The target was a phosphoribulokinase/uridine kinase domain-containing protein from the Parcubacteria group.

Target sequence: MKVLESITKWKSDGVRVIGIEGYSGSGKTTLAHSVARQMDGVKVFSVDDFTPAVELEKFVVLEDPVAILDQYVENQGVAELLQQAELASAAAPIIIEGPFLLYEKSLVHMIEKLVYVDADFAVADVRRFGREGLFEPTEESRKFSDYFKKAYAFYLENYRVKEMADLVVGMDSFNKDGQ

Starting minibinder sequence: QSLEEQLEDLDEFWEDLEENWDDYLENFVEVMGIDEDEYEAVKNEFYALFDETEEEYYEEREEIIAAMQ

In silico complex, binder last:
């Protein structure tokens, strides 16, 4: 409700590119698609759709959060994403969703309004590893979660993501309402 | 796999989950290393996910039964 109202207002004010940032399992993808369905012609670009599969063993051995961030973002096809997003945004407003949007300088310059989906990481892990893992998480699930949390927590603090967001929403407010 | 086998597998999955939900939660908490501060929120989300899974189970079950007709 509040998020749809804000995005609708931004669109009417001439905003072309809206970012939806959030931790894995926060509901950011669901929110992005729910909004796009209610706003004709709005396309969603998921950063994960441009990211090759990550080899878990490579990912989990890194201890430095900057190194983890660099590895994750370097694997993203940001150049391809930027090219498609730039073209689409000329025709209609777009949503770019995914983690680490503020880490990539080119995305920061493109995004005009930012929504941050604030979620407790442990609660988001219930969604990521509970149902997707048939309620049986593994040691690999935990290792991946520990590494991703380390990078994401560092990112949130050092890029001041909450302060930079134009709107902060809770995980609960759109998983149930579709808003 | 036959529709009858799919239905049996689905029912066994749901019955195990429903009967042993506390064990599933306890295992998730242990494997994922959920600490004391996080426990109540994790439990509440786990029960929310359980309710969603129950709804999906009944929907899928009805589809399989309809396909058997």
């Amino acid at each position: 409700m509040k998020v749809l109202e804000s995005i609708t207002k931004w669109k009417s004010d001439g905003v072309r590119v809206i970012g939806i940032e959030g931790y894995s399992g926060s509901g950011k993808t669901t929110l992005a698609h729910s909004v796009a369905r209610q706003m004709d012609g709005v396309k969603v670009f998921s950063v994960d759709d441009f990211t090759p599969a990550v080899e878990l063993e490579k990912f989990v051995v890194l201890e430095d959060p900057v190194a983890i961030l660099d590895q994750y973002v370097e694997n993203q096809g940001v150049a391809e994403l930027l090219q498609q997003a730039e073209l689409a945004s000329a025709a209609a407003p777009i949503i770019i969703e995914g983690p680490f949007l503020l880490y990539e300088k080119s995305l920061v310059h493109m995004i005009e309004k930012l929504v941050y989906v604030d979620a407790d990481f442990a609660v988001a892990d219930v969604r990521r590893f509970g149902r997707e893992g048939l309620f049986e998480p593994t040691e690999e699930s935990r290792k991946f979660s520990d590494y991703f949390k380390k990078a994401y927590a560092f990112y949130l603090e050092n890029y001041r993501v909450k302060e930079m967001a134009d709107l902060v929403v809770g995980m609960d407010s759109f998983n149930k309402d579709g808003q | 796999q036959s529709l009858e086998e799919q239905l049996e597998d689905l029912d066994e999955f749901w019955e195990d989950l429903e009967e042993n939900w506390d064990d599933y939660l306890e295992n998730f908490v242990e494997v994922m290393g959920i600490d004391e501060d996080e426990y109540e929120a994790v439990k509440n989300e786990f029960y929310a996910l359980f309710d969603e899974t129950e709804e999906e189970y009944y929907e899928e079950r009805e589809e399989i039964i309809a396909a058997m007709q």

Nothing was measured in the laboratory; all structures and all effects on binding are computed predictions.

The first candidate, F28D/A41V, was predicted to impair binding severely. In the starting design, which served as the baseline, F28 on the binder's first helix lay against target residues D125, V126, F129 and P137, while A41 on the second helix only grazed the target's V123. The mutant could not be placed reliably on the target. Aspartate probably suited this largely nonpolar patch poorly, since it removed a ring and brought a negative charge near D125, although a contribution from A41V could not be excluded.

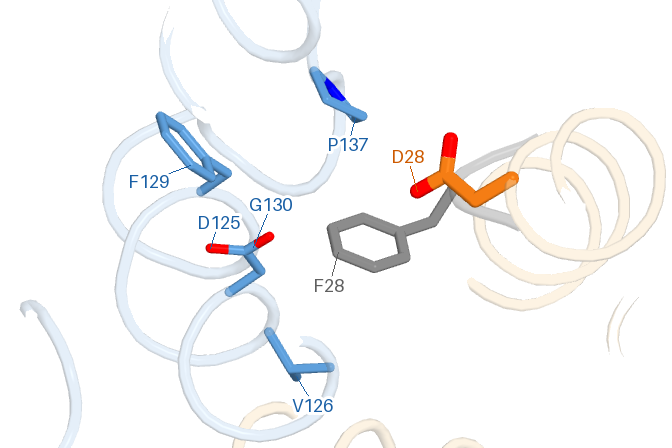
F28D overlaid on the baseline pose near target residues D125, V126, F129 and P137, with the old side chain gray, the new one orange and the target's residues blue. Each close-up shows one of several predicted models, with close polar atoms joined by dashes; the text counts only contacts that most of the models share.

With A41Y, the modelled interaction became weaker. The tyrosine reached the target's K176, but the binder's M32 lost its contact with the target's S141, and its V42 lost the target's V126. A large ring at the edge of the interface may have shifted the helices slightly, and the baseline kept its alanine.

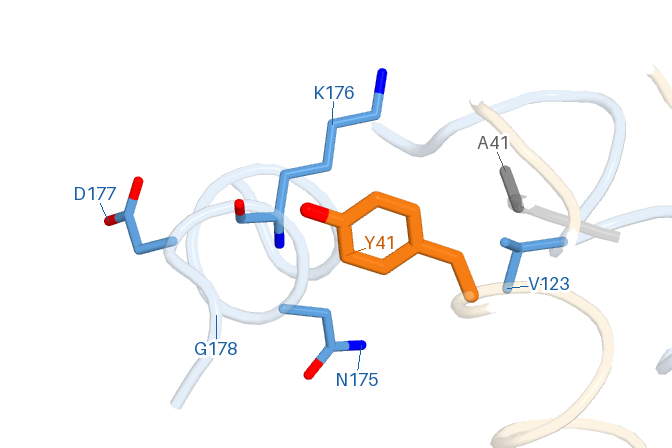
A41Y with target residues V123 and N175 through G178.

Y24E/N27E was predicted to impair binding. On the first helix, Y24 had rested against F135 and E136 in a target loop, and N27 had brushed the neighboring P137. No dependable pose emerged for the mutant. Loss of the aromatic surface and repulsion between the new glutamates and the target's E136 were both plausible causes, but the two mutations were not tested separately.

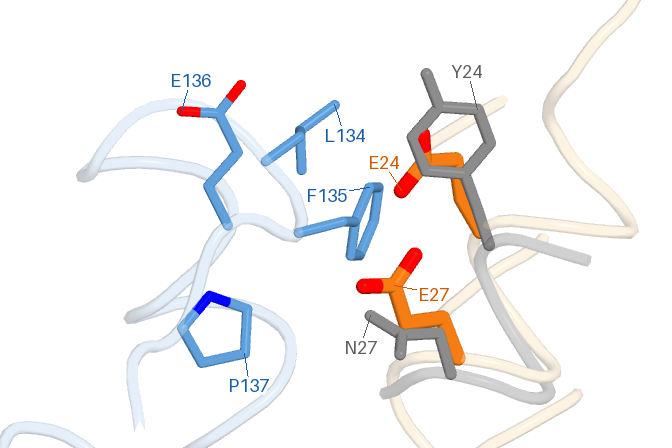
Y24E/N27E beside target residues L134, F135, E136 and P137.

V31T left predicted binding essentially unchanged. Like the valine before it, the threonine touched the target's P137 and T138. Both side chains are branched and similar in size, so the site appeared to tolerate a hydroxyl in place of a methyl group. The baseline stayed as it was.

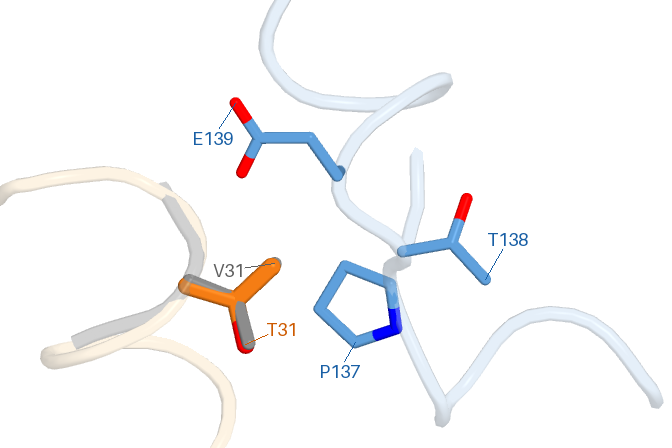
V31T next to target residues P137, T138 and E139.

The pair L17K/E45A was predicted to improve binding, and it became the baseline. On the first helix, K17 preserved the leucine's contact with the target's F135, as the hydrocarbon portion of a lysine can. On the second, E45 had touched the target's V123, V126 and R127 and formed a salt bridge with that arginine, whereas A45 touched only V126. The binder's M32, E38 and V42 also lost contact with the target's S141, A122 and V126, respectively.

These losses did not explain the gain. Both mutations reduced the net negative charge of a very acidic binder, and alanine favors a helix, either of which might have helped. Neither mutation could be credited alone, but the salt bridge was dispensable in this combination.

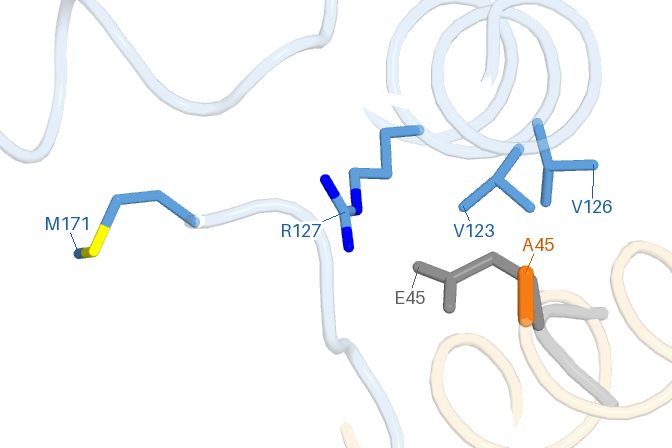
E45A with target residues V123, V126, R127 and M171.

The modelled interaction grew much weaker with F28K/L49I. F28 had covered the target patch around V126, F129 and P137, and L49 on the second helix had met the target's G130 and F135. The mutant's position on the target was uncertain, so its contacts could not be read. A charge of either sign at binder position 28 had now accompanied a large loss, suggesting a need for the ring, although isoleucine's different branching could also have hurt. Both mutations were discarded.

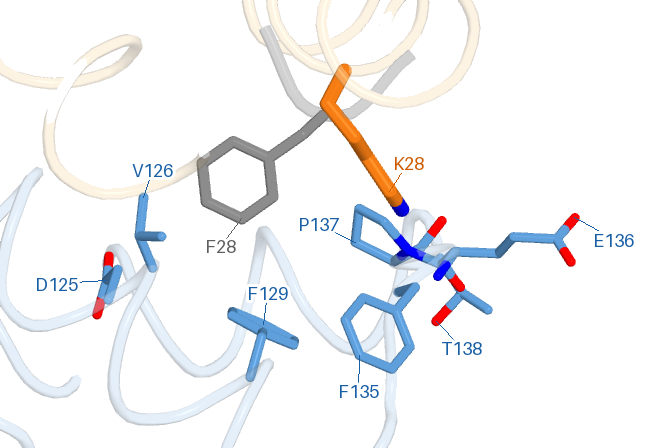
F28K overlaid on the baseline pose, with target residues D125, V126, F129 and F135 through T138.

N27S made no appreciable difference to predicted binding. The asparagine had only skimmed the target's E136 and P137, and the serine skimmed P137 alone. One small polar residue seemed as good as another at this marginal position, and the baseline retained N27.

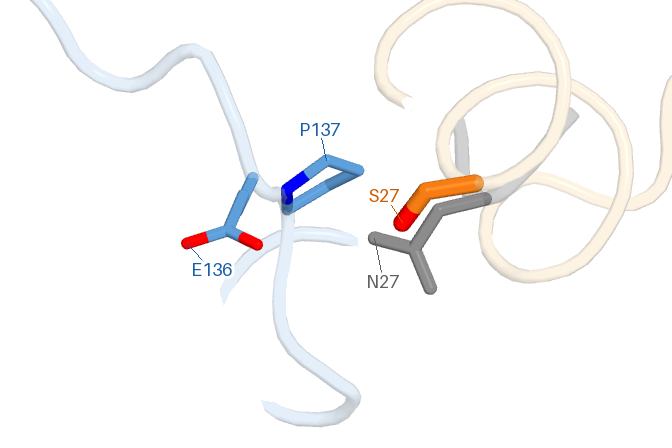
N27S near target residues E136 and P137.

F28Y strengthened the modelled interaction and was carried forward. The tyrosine kept the phenylalanine's contacts with the target's V126, F129 and P137 but no longer lay against D125, and the binder's A45 gained a contact with the target's V123. As a lone mutation, it isolated the benefit of the added hydroxyl. No hydrogen bond was identified to account for that benefit, which may have come from a slightly better seating of the ring and the neighboring helix.

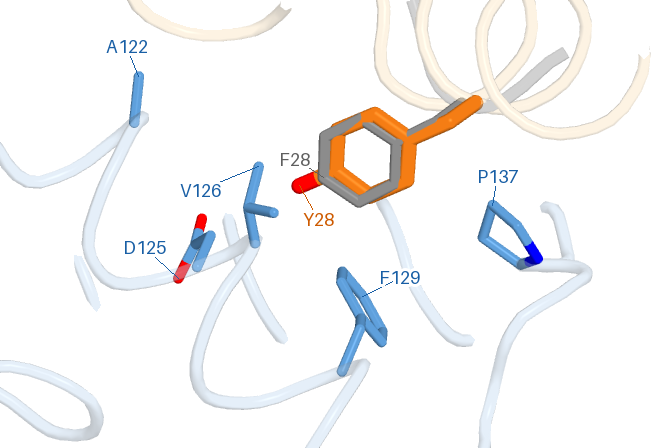
F28Y among target residues A122, D125, V126, F129 and P137.

For V31T/L49W, the prediction was impaired binding. T31 preserved the contacts with the target's P137 and T138, while W49 added the target's R131 and L134 to the leucine's partners, G130 and F135. The binder's F13 also reached R131, and its Y28 and F46 reached L134, but its Y24 lost the target's E136. Because V31T had been neutral earlier, tryptophan was the likelier cause. Its bulk may have rearranged the fit around the target loop, creating more contacts but a poorer match. The baseline was unchanged.

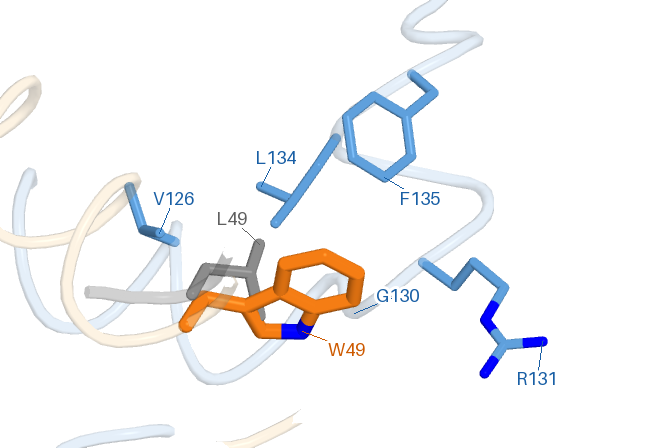
L49W with target residues V126, G130, R131, L134 and F135.

K17M weakened the modelled interaction, so the lysine stayed. Both side chains touched the target's F135, leaving no change in contacts to explain the result. Methionine is similarly long and flexible but uncharged, which suggested that lysine's charge or polarity was useful, perhaps by offsetting nearby acidic residues on the binder.

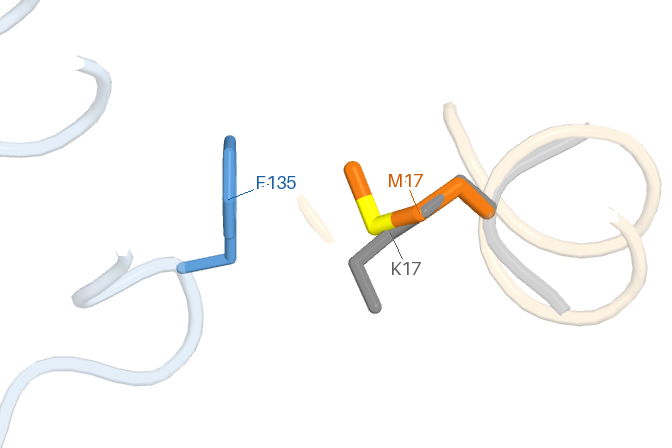
K17M beside the target's F135.

V31T/F46Y was predicted to improve binding, and both mutations entered the baseline. T31 again met the target's P137 and T138. On the second helix, Y46 lay against the target's V126 as the phenylalanine had, and the binder's L49 gained a contact with that same valine. The earlier neutrality of V31T pointed toward F46Y, perhaps through a closer fit around V126, but F46Y was never tested alone and the two may have acted together.

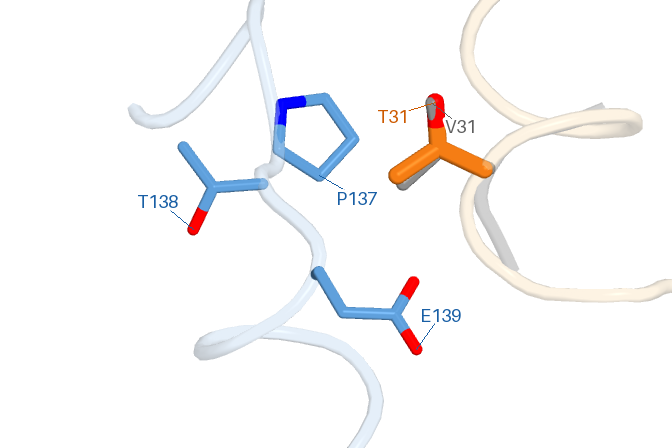
V31T alongside target residues P137, T138 and E139.

N27L/Y28F brought a large loss in predicted binding. L27 made fuller contact with the target's P137 than the asparagine had. The restored F28 touched the target's V126 and P137 but lacked the tyrosine's contact with F129, and the binder's M32 lost P137. The result agreed with the earlier preference for tyrosine at position 28, though the leucine may also have contributed by displacing M32. Neither mutation was kept.

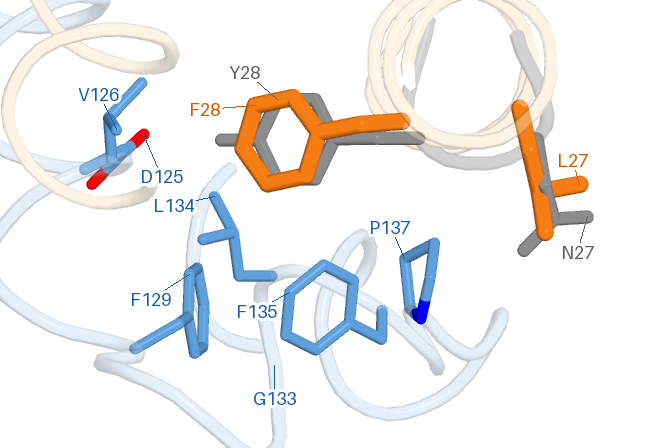
N27L/Y28F with target residues including V126, F129, F135 and P137.

Predicted binding was about the same with D23E. Neither side chain at this first-helix position made a persistent contact with the target, and the exchange conserved the charge, so there was little for it to alter. The baseline kept D23.

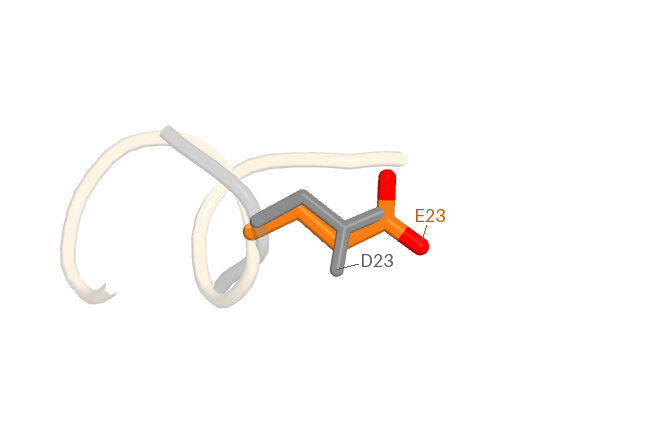
D23E, with no target residue close enough to be drawn.

L49W/E59A was predicted to impair binding greatly. Binder position 59 had no lasting target contact before or after the change. W49 kept the target's G130 and F135 and added R131 and L134, but gave up V126. The binder's Y28 and Y46 both met the target's L134, with Y46 also forming a hydrogen bond to its backbone. Meanwhile the binder's W21, Y24 and Y46 lost the target's F135, E136 and V126, respectively.

The new hydrogen bond apparently could not compensate for this disruption, and the candidate was set aside. Tryptophan was again the likelier cause, although an indirect effect of E59A remained possible.

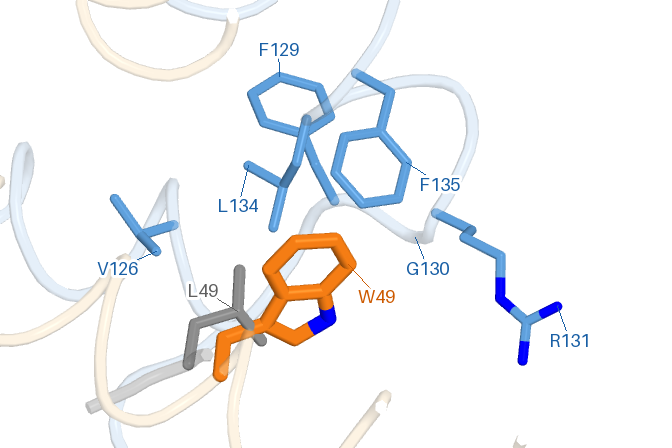
L49W among target residues V126, F129, G130, R131, L134 and F135.

With N27S/L49W, the modelled interaction was weaker, and the baseline stood. S27 only brushed the target's P137, as it had when tested alone without effect. W49 touched the target's F129, G130, L134 and F135, again abandoning V126. Tryptophan had thus accompanied a predicted loss with every partner mutation and had reached L134 each time, suggesting that it was too large to sit where leucine did.

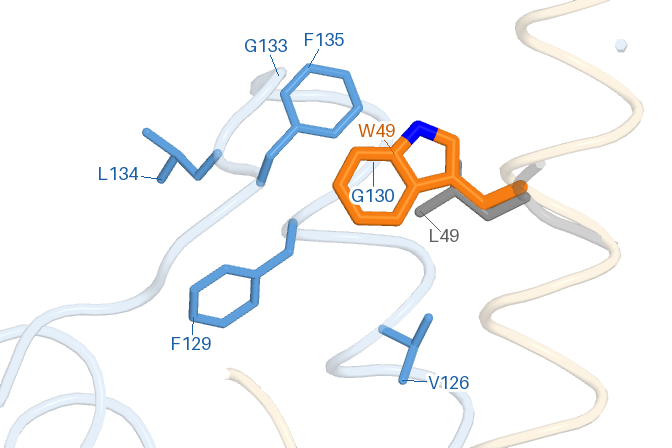
L49W near target residues V126, F129, G130, L134 and F135.

The best design overall carried L17K/F28Y/V31T/E45A/F46Y. It was predicted to bind far better than the starting design, and its interface was modelled with confidence.

Final sequence: QSLEEQLEDLDEFWEDKEENWDDYLENYVETMGIDEDEYEAVKNAYYALFDETEEEYYEEREEIIAAMQ

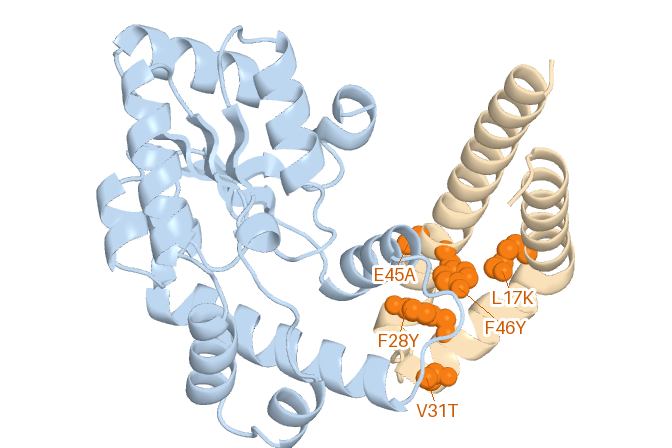
The final complex, with the target pale blue, the binder pale orange and the side chains that differ from the start shown as orange spheres.

The predictions favored a binder whose two helices covered a mostly nonpolar target surface, made of the helical residues around V126 and F129 and the loop from F135 to T138. On the binder's first helix, position 28 did best as tyrosine, set against the target's V126, F129 and P137. The binder's F13, K17, W21 and Y24 surrounded the target's F135, with lysine preferred to methionine at position 17. Position 31 accepted a small branched residue, valine or threonine, against the target's P137 and T138. The binder's M32, which was never varied, spanned the target's F129, P137, S141 and R142.

On the binder's second helix, the favored arrangement placed A45, Y46 and L49 around the target's V126, with L49 also meeting the target's G130 and F135 and the binder's V42 resting against the target's A122. The support for A45 and Y46 came only from paired mutations. Binder position 27 tolerated either asparagine or serine, and position 23 either acidic residue.

The predictions disfavored tyrosine at binder position 41. In paired mutations, they also disfavored a charge at 28, glutamates at 24 and 27, leucine at 27 with phenylalanine at 28, and tryptophan at 49. Preserving the fit around the target's V126, F129, F135 and P137 appeared to matter more than adding bulk or retaining a salt bridge.